The starting design is a 113-residue nanobody (VHH) directed at a Toprim domain-containing protein from Candidatus Woesearchaeota. All structures and binding outcomes described here come from computational prediction, not from measurement.

Target sequence: MRKIQNIKMFYTQQELLELLNKIKEEDILIIVEGKKDKAALENFEIKNIKILNGKDIWNRCEEIAQNNEEVIILTDFDKKGKELYSKIAKNCEKLGIKVNKIYREQLQKHTKLSHIEGLKTYMENLE

Starting nanobody: DVQLQASGGGSVQAGGSLRLSCVASQNIRRFIFMGWYRQVPGSQRERVALIFGKAKFYAGSVEGRFTISRDNAKNSIYLQMNNLKPEDSAVYYCRAYSGRSYWGQGTQVTVSS

Predicted structure:
């Protein structure tokens, strides 16, 4: 029924909490840019997080590959964050790490979130 | 089946405090989130507070005055309501969410000026 309807572009608070709970339950390693992004996700009990800020990306991805076959990359959605996403994804793929795009794409499509560190504040203002 | 029992409502004068309790019949760790909602006659139920893990969210009209908390051992959530105002008068409902909603019976809060 909903496949031809554009009921809304953006998640409600409930729908975003559902997405975050799915991320928490999957327990796939999440790559973020910095400490504030990690802290923002930890507010929602998402704990399997590594920080990767653009330095030494190959070696950091090589370390990740030792124990992880799949990652989620949650860098910011601005130009800089998208460039970092591409660099990390390229290195992960060369190392045989699957890049799970589902949750990043859902956040891009269904929220106005620009920076991961702002997740709690963004959530507070949702209906 | 999940049952939620809300209690702790009553009548208070403006500036007063009340503490609402909601006891679940099942382990509350299984819910994605829980929360408090309120409704005045003729209006839609409005969200007052939500708790998801450690994260707490409040309606702007109650921020700084109300505090939601959770006690997993007692399968309960609470709403501490301080500095109550007449506009806080409503029937308060607790909610648990896990893909579907479970609602408690309401508890009346009446704040007189």

Residues are numbered sequentially along each chain, not by an antibody numbering scheme. The nanobody sits against a largely helical surface. In CDR1, I32 contacts target N21, and F33 contacts target Q14 and L17. In CDR2, L50, F52, A55 and F57 cover a mostly nonpolar patch around target L17, F44 and M123, and A55 forms a backbone hydrogen bond with target N43. CDR3 residues R95 and Y97 hydrogen-bond to target Q14, with Y97 also bonding to E18. Framework R47 bonds to target Q13 and the backbone of L126.

All substitutions are in the nanobody. Each variant is compared with the template, the best design up to that point.

## Variant 1: F52N and F57Y

F52 lies against target L17, N21 and F44, and F57 against F44, M123 and E124. Together, the substitutions are computed to be strongly unfavorable. The nanobody has no reliable predicted placement. Both changes bring polar groups to a nonpolar patch, but their effects cannot be separated here.

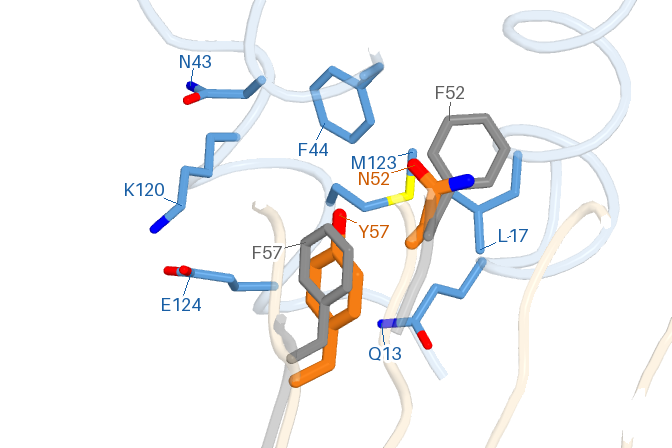
F52N and F57Y near target L17, F44 and M123, with old side chains in gray, new ones in orange and target residues in blue. These views use one predicted model apiece and draw its polar contacts as dashes; some don't hold up in repeat predictions, and the text doesn't count them.

## Variant 2: F57Y

This substitution alone adds a hydroxyl to the ring touching target F44, M123 and E124. The modelled interface deteriorates sharply. Y57 contacts target Q13 instead, F52 loses target N21, and the bond from A55 to target N43 disappears. The site probably cannot accommodate the hydroxyl, and the starting design remains the template.

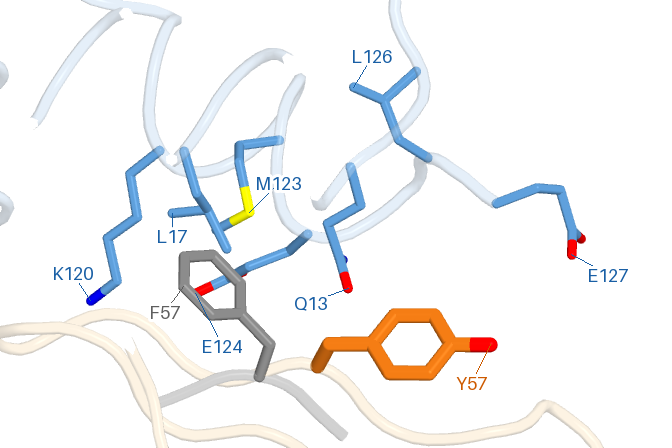
F57Y with target Q13, K120, M123 and E124.

## Variant 3: R95M

R95 in CDR3 donates a hydrogen bond to target Q14. With methionine, predicted binding is essentially unchanged. M95 makes no persistent contact and Y97 also loses its bond to Q14, but nanobody S101 gains one. This exchange may explain why the arginine is dispensable. The substitution is not kept.

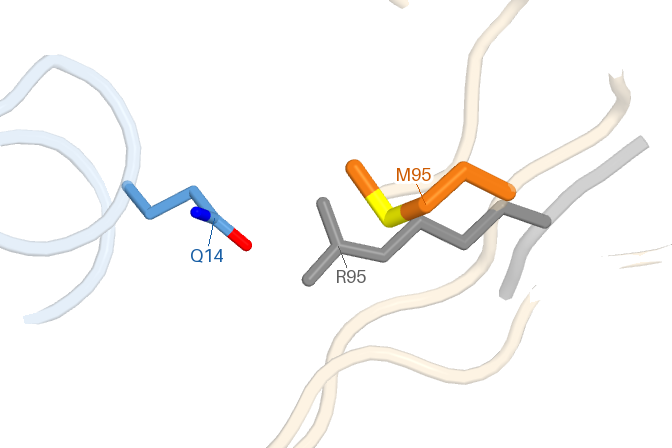
R95M beside target Q14.

## Variant 4: Y58S

Y58 in CDR2 has no lasting contact with the target. Replacing it with serine is computed to be favorable, and this variant becomes the template. S58 only grazes target E124. Elsewhere, R47 bonds to the backbone of target E124, and the backbones of K54 and A55 bond to target E45, while A55 leaves target N43 and F44. The benefit is probably indirect, with CDR2 settling differently once the ring is gone.

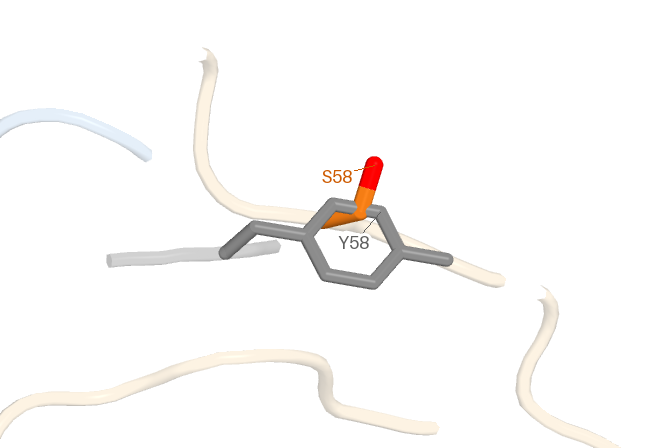
Y58S, with no target residue near enough to be shown.

## Variant 5: Y97L

Y97 rests against target Q14 and E18 and hydrogen-bonds to both. Leucine here is computed to be highly unfavorable and is discarded. L97 touches the same residues but cannot form the bonds, and R47 and A55 lose their bonds to target E124 and E45. These polar helix residues appear to need more than a hydrocarbon partner.

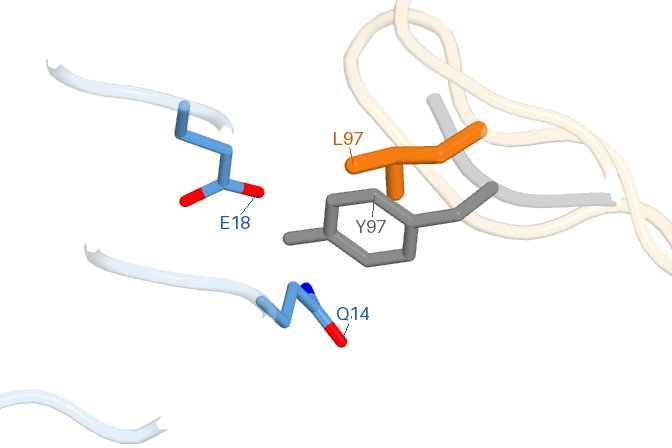
Y97L beside target Q14 and E18.

## Variant 6: F52S and K56A

In the template, F52 spans target L17, N21, K24 and F44, while K56 brushes target K120. The modelled interface improves, and both substitutions are carried forward. The nanobody shifts: S52 retains only target L17, the A56 backbone bonds to target K120, I32 gains target L17, and K54 trades target E45 for a backbone bond with N43. A smaller residue at 52 may let the loop reseat, and removing K56 may relieve repulsion from target K120. Neither change is tested alone.

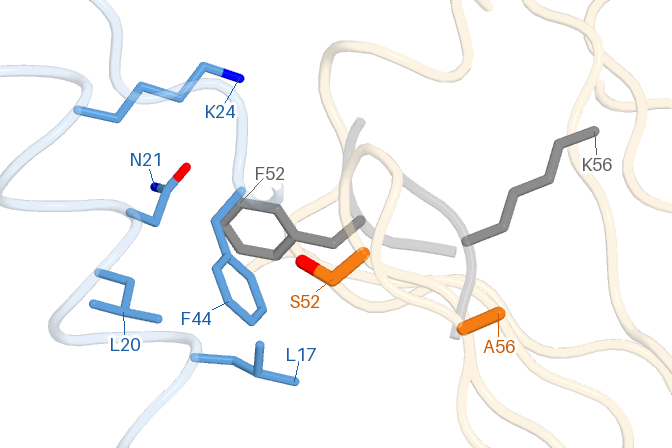
F52S and K56A, with target L17, L20, N21, K24 and F44.

## Variant 7: F57L

F57 now contacts target F44, K120, M123 and E124. With leucine, the modelled interface deteriorates markedly, so the template stands. L57 keeps M123 and E124 but exchanges F44 and K120 for Q13. Nanobody L50 and S52 both lose target L17, with L50 also moving to Q13. In this background, the ring seems to hold CDR2 in position on the nonpolar patch.

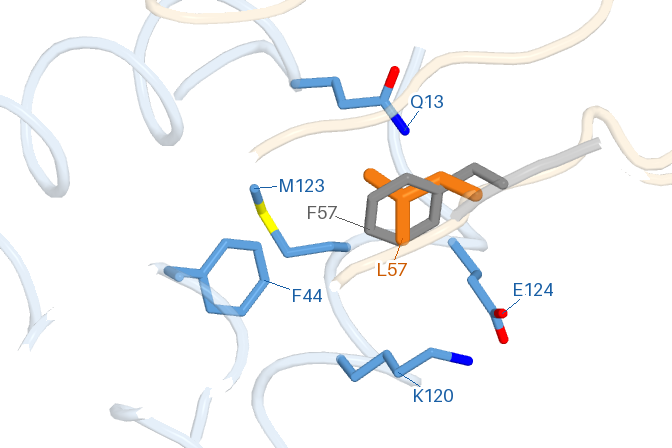
F57L among target Q13, F44, K120, M123 and E124.

## Variant 8: G53R

G53 in CDR2 lightly contacts target N43 and E45. Arginine is computed to be very unfavorable and is dropped. No dependable binding arrangement emerges, despite the nearby negative charge of E45. The loop may need glycine's backbone flexibility or lack room for a long side chain.

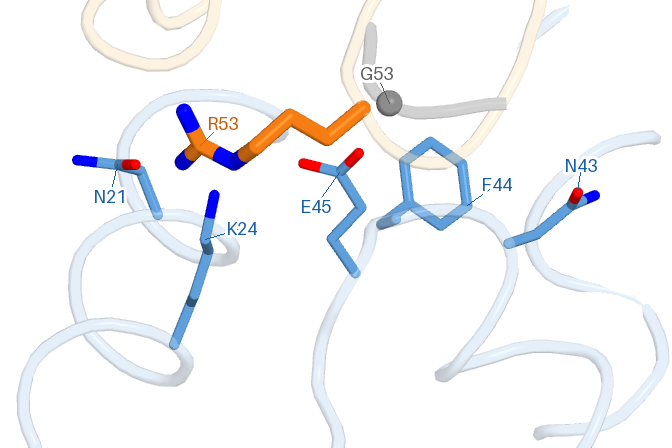
G53R overlaid on the template's pose, near target N43, F44 and E45.

## Variant 9: L50V

L50 in CDR2 lies against target L17. The modelled interface improves with valine, making this the new template. V50 has only glancing contact with target Q13 and L17, while R47 regains contact with target Q13 and its bond to the L126 backbone. The shorter side chain plausibly lets the framework approach more closely.

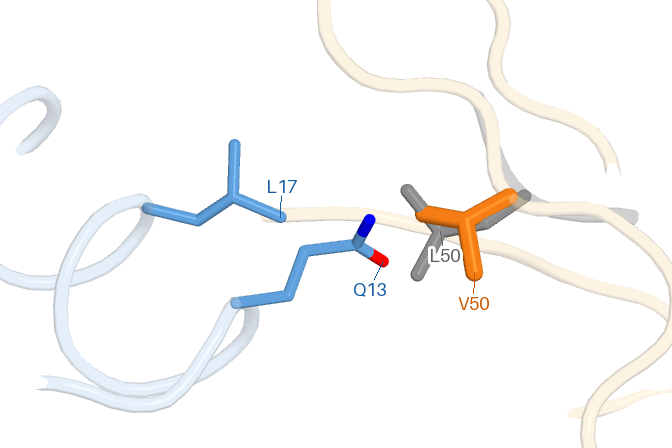
L50V beside target Q13 and L17.

## Variant 10: I32N and Y97F

I32 covers target L17, E18 and N21, and Y97 bonds to target Q14 and E18. The pair is computed to be strongly unfavorable and is not retained. N32 bonds to the backbone of target L17 but loses E18, and F97 keeps its packing without hydrogen bonds. Loss of the hydroxyl fits the Y97L result, although I32N may also contribute.

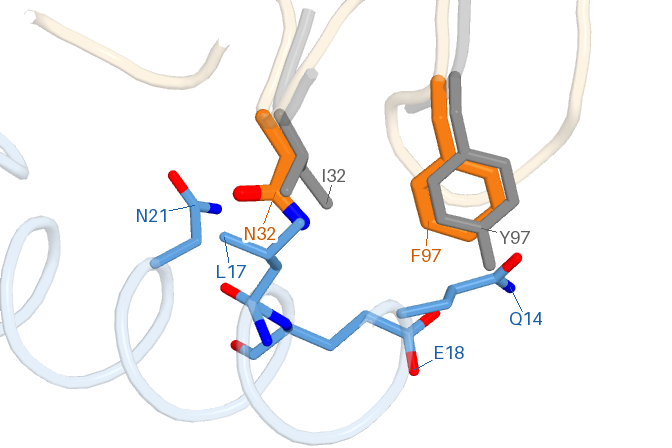
I32N and Y97F with target Q14, L17, E18 and N21.

## Variant 11: S52P

S52 touches target L17. Proline causes a large deterioration in the modelled interface, and serine stays. The prediction no longer settles on a pose. Proline restricts the backbone and removes its amide hydrogen, which could distort the CDR2 turn.

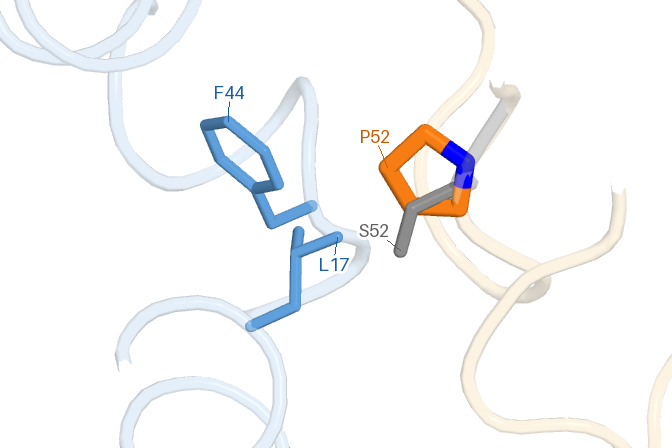
S52P overlaid on the template's pose, near target L17 and F44.

## Variant 12: F57L

Leucine again replaces the ring contacting target F44, K120, M123 and E124, now in a template carrying V50. The substitution is computed to be roughly neutral and is not adopted. L57 retains M123 and E124 without moving to Q13, and A55 gains contact with target N43. The background differs from that of variant 7 only at position 50, suggesting that valine there helps the interface tolerate leucine at 57.

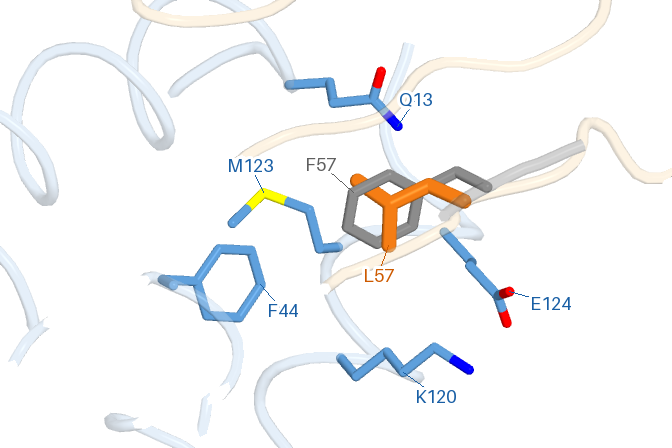
F57L in the V50 background, with target Q13, F44, K120, M123 and E124.

## Variant 13: F57Y

Tyrosine is also revisited, with F57 still set against target F44, K120, M123 and E124. The modelled interface deteriorates severely, and the template is unchanged. The nanobody's position becomes uncertain. As in variant 2, the hydroxyl probably crowds the site or is buried without a partner.

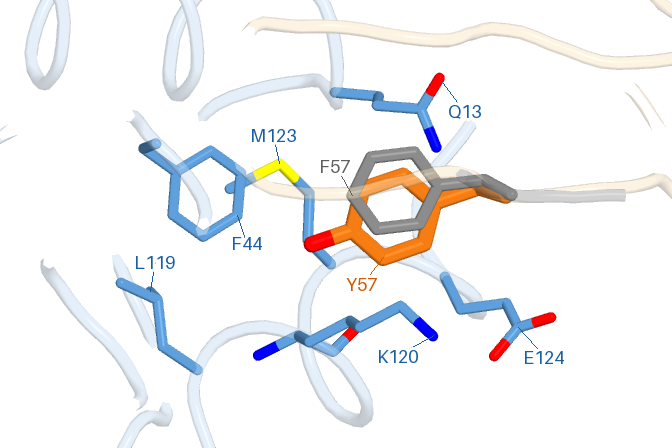
F57Y overlaid on the template's pose, near target F44, K120, M123 and E124.

## Variant 14: I32P

I32 in CDR1 contacts target L17, E18 and N21. Proline is computed to be markedly unfavorable and is set aside. P32 reaches only N21, S52 loses target L17, and Y97 loses its bond to target Q14. Isoleucine's larger nonpolar side chain likely supports packing along this helix, and proline may also reshape the loop.

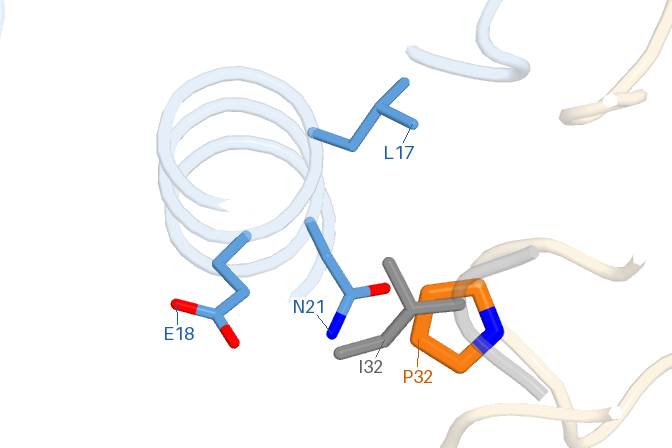
I32P beside target L17, E18 and N21.

## Variant 15: F57E

Glutamate replaces the ring lying against target F44, K120, M123 and E124. The modelled interface deteriorates greatly, so F57 remains. No trustworthy complex is predicted. Burying a carboxylate beside F44 and M123, close to the negative E124, probably outweighs any attraction to K120.

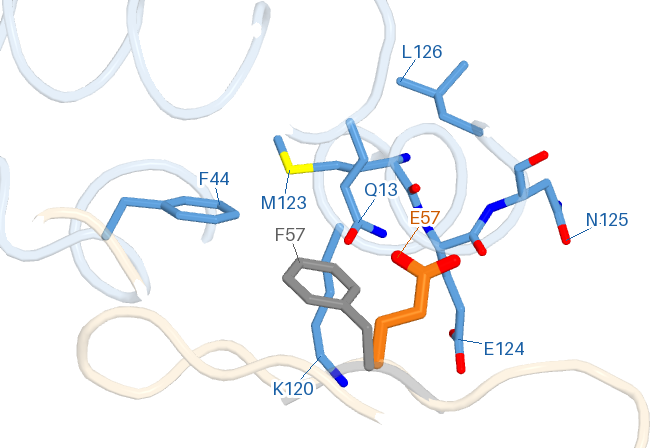
F57E overlaid on the template's pose, near target F44, K120, M123 and E124.

## Variant 16: A55I and F57M

A55 touches target F44 and forms a backbone bond with N43, while F57 contacts target F44, K120, M123 and E124. The combination is computed to be unfavorable and is not carried forward. I55 contacts N43, F44 and K120 but lacks the backbone bond, and M57 exchanges F44 and K120 for Q13. Either bulk at 55 or loss of the ring could be responsible.

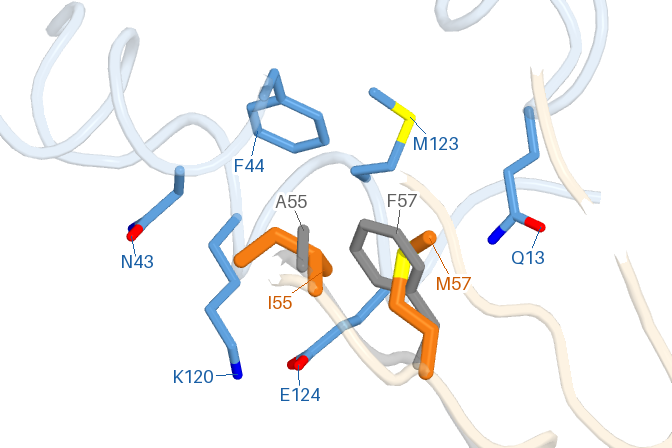
A55I and F57M with target Q13, N43, F44, K120, M123 and E124.

## Variant 17: S52Q and Y97P

S52 contacts target L17, and Y97 bonds to target Q14 and E18. With both replaced, the modelled interface deteriorates steeply, and the template is retained. The binding mode is left unresolved. Proline removes the tyrosine's hydrogen bonding and glutamine may crowd CDR2, but neither effect is isolated.

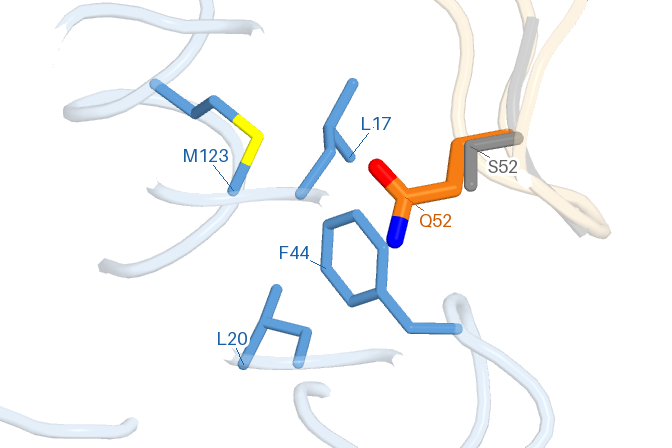
S52Q overlaid on the template's pose, near target L17, L20, F44 and M123.

## Variant 18: A56W

A56 makes only marginal contact with target K120. Tryptophan is computed to be unfavorable, so alanine stays. W56 bonds to K120 through its backbone, and A55 gains contact with target N43. These contacts do not explain the decline.

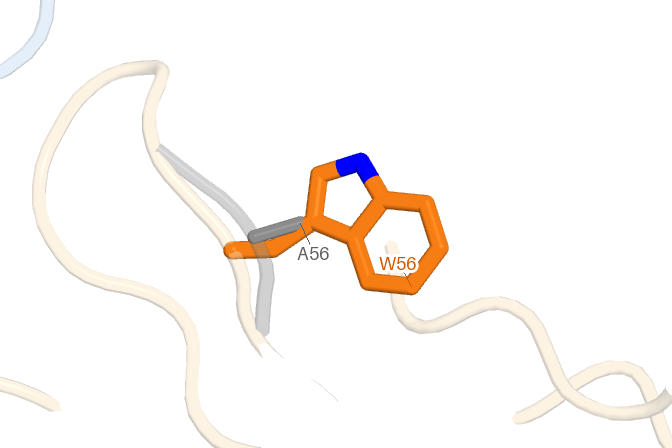
A56W, with no target residue within drawing distance.

## Variant 19: S58H

S58 has no consistent target contact in the template. Histidine leaves the modelled interface about the same and is not kept. H58 also stays clear of the target, which probably accounts for the tolerance.

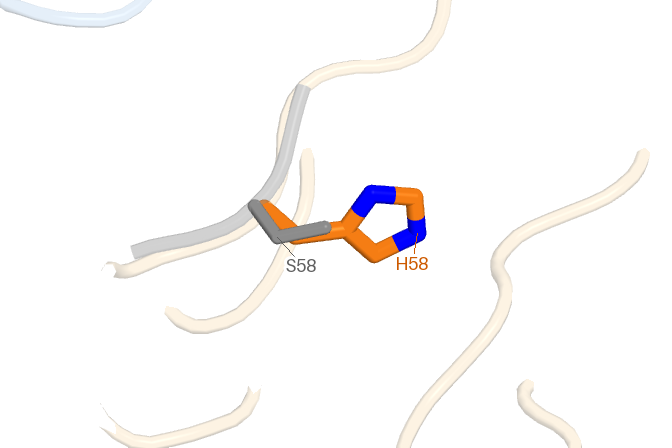
S58H, with no target residue close enough to appear.

## Final design and target preferences

The best design overall is variant 9, which carries L50V, F52S, K56A and Y58S. Its predicted binding is far better than that of the starting design, and its interface is modelled with confidence.

Final nanobody: DVQLQASGGGSVQAGGSLRLSCVASQNIRRFIFMGWYRQVPGSQRERVAVISGKAAFSAGSVEGRFTISRDNAKNSIYLQMNNLKPEDSAVYYCRAYSGRSYWGQGTQVTVSS

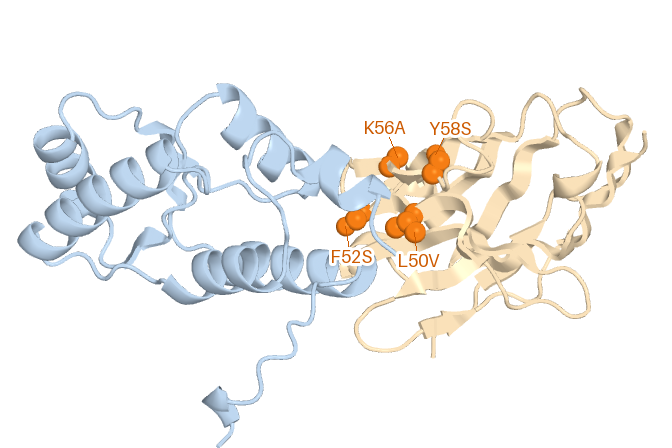
The final complex, with the target in pale blue, the nanobody in pale orange and the substituted side chains as orange spheres.

On the target helix bearing Q14, L17, E18 and N21, the predictions favor nonpolar packing from nanobody I32 and F33 alongside a hydrogen-bonding tyrosine at 97. Nanobody R95 also bonds to Q14 but can give way to methionine. The patch around target F44 and M123 favors phenylalanine at 57, with leucine tolerated only in the V50 background.

Around these anchors, the predictions favor compact CDR2 residues: V50, G53, S52 together with A56, and S58, where histidine does about as well. In the final model, the K54 and A55 backbones bond to target N43. The framework secures the edges, with R47 bonding to the backbone of target L126 and R70 forming a salt bridge with target E45.

The predictions disfavor tyrosine or glutamate at 57, proline at 32 or 52, arginine at 53, tryptophan at 56, and residues at 97 whose side chains cannot hydrogen-bond.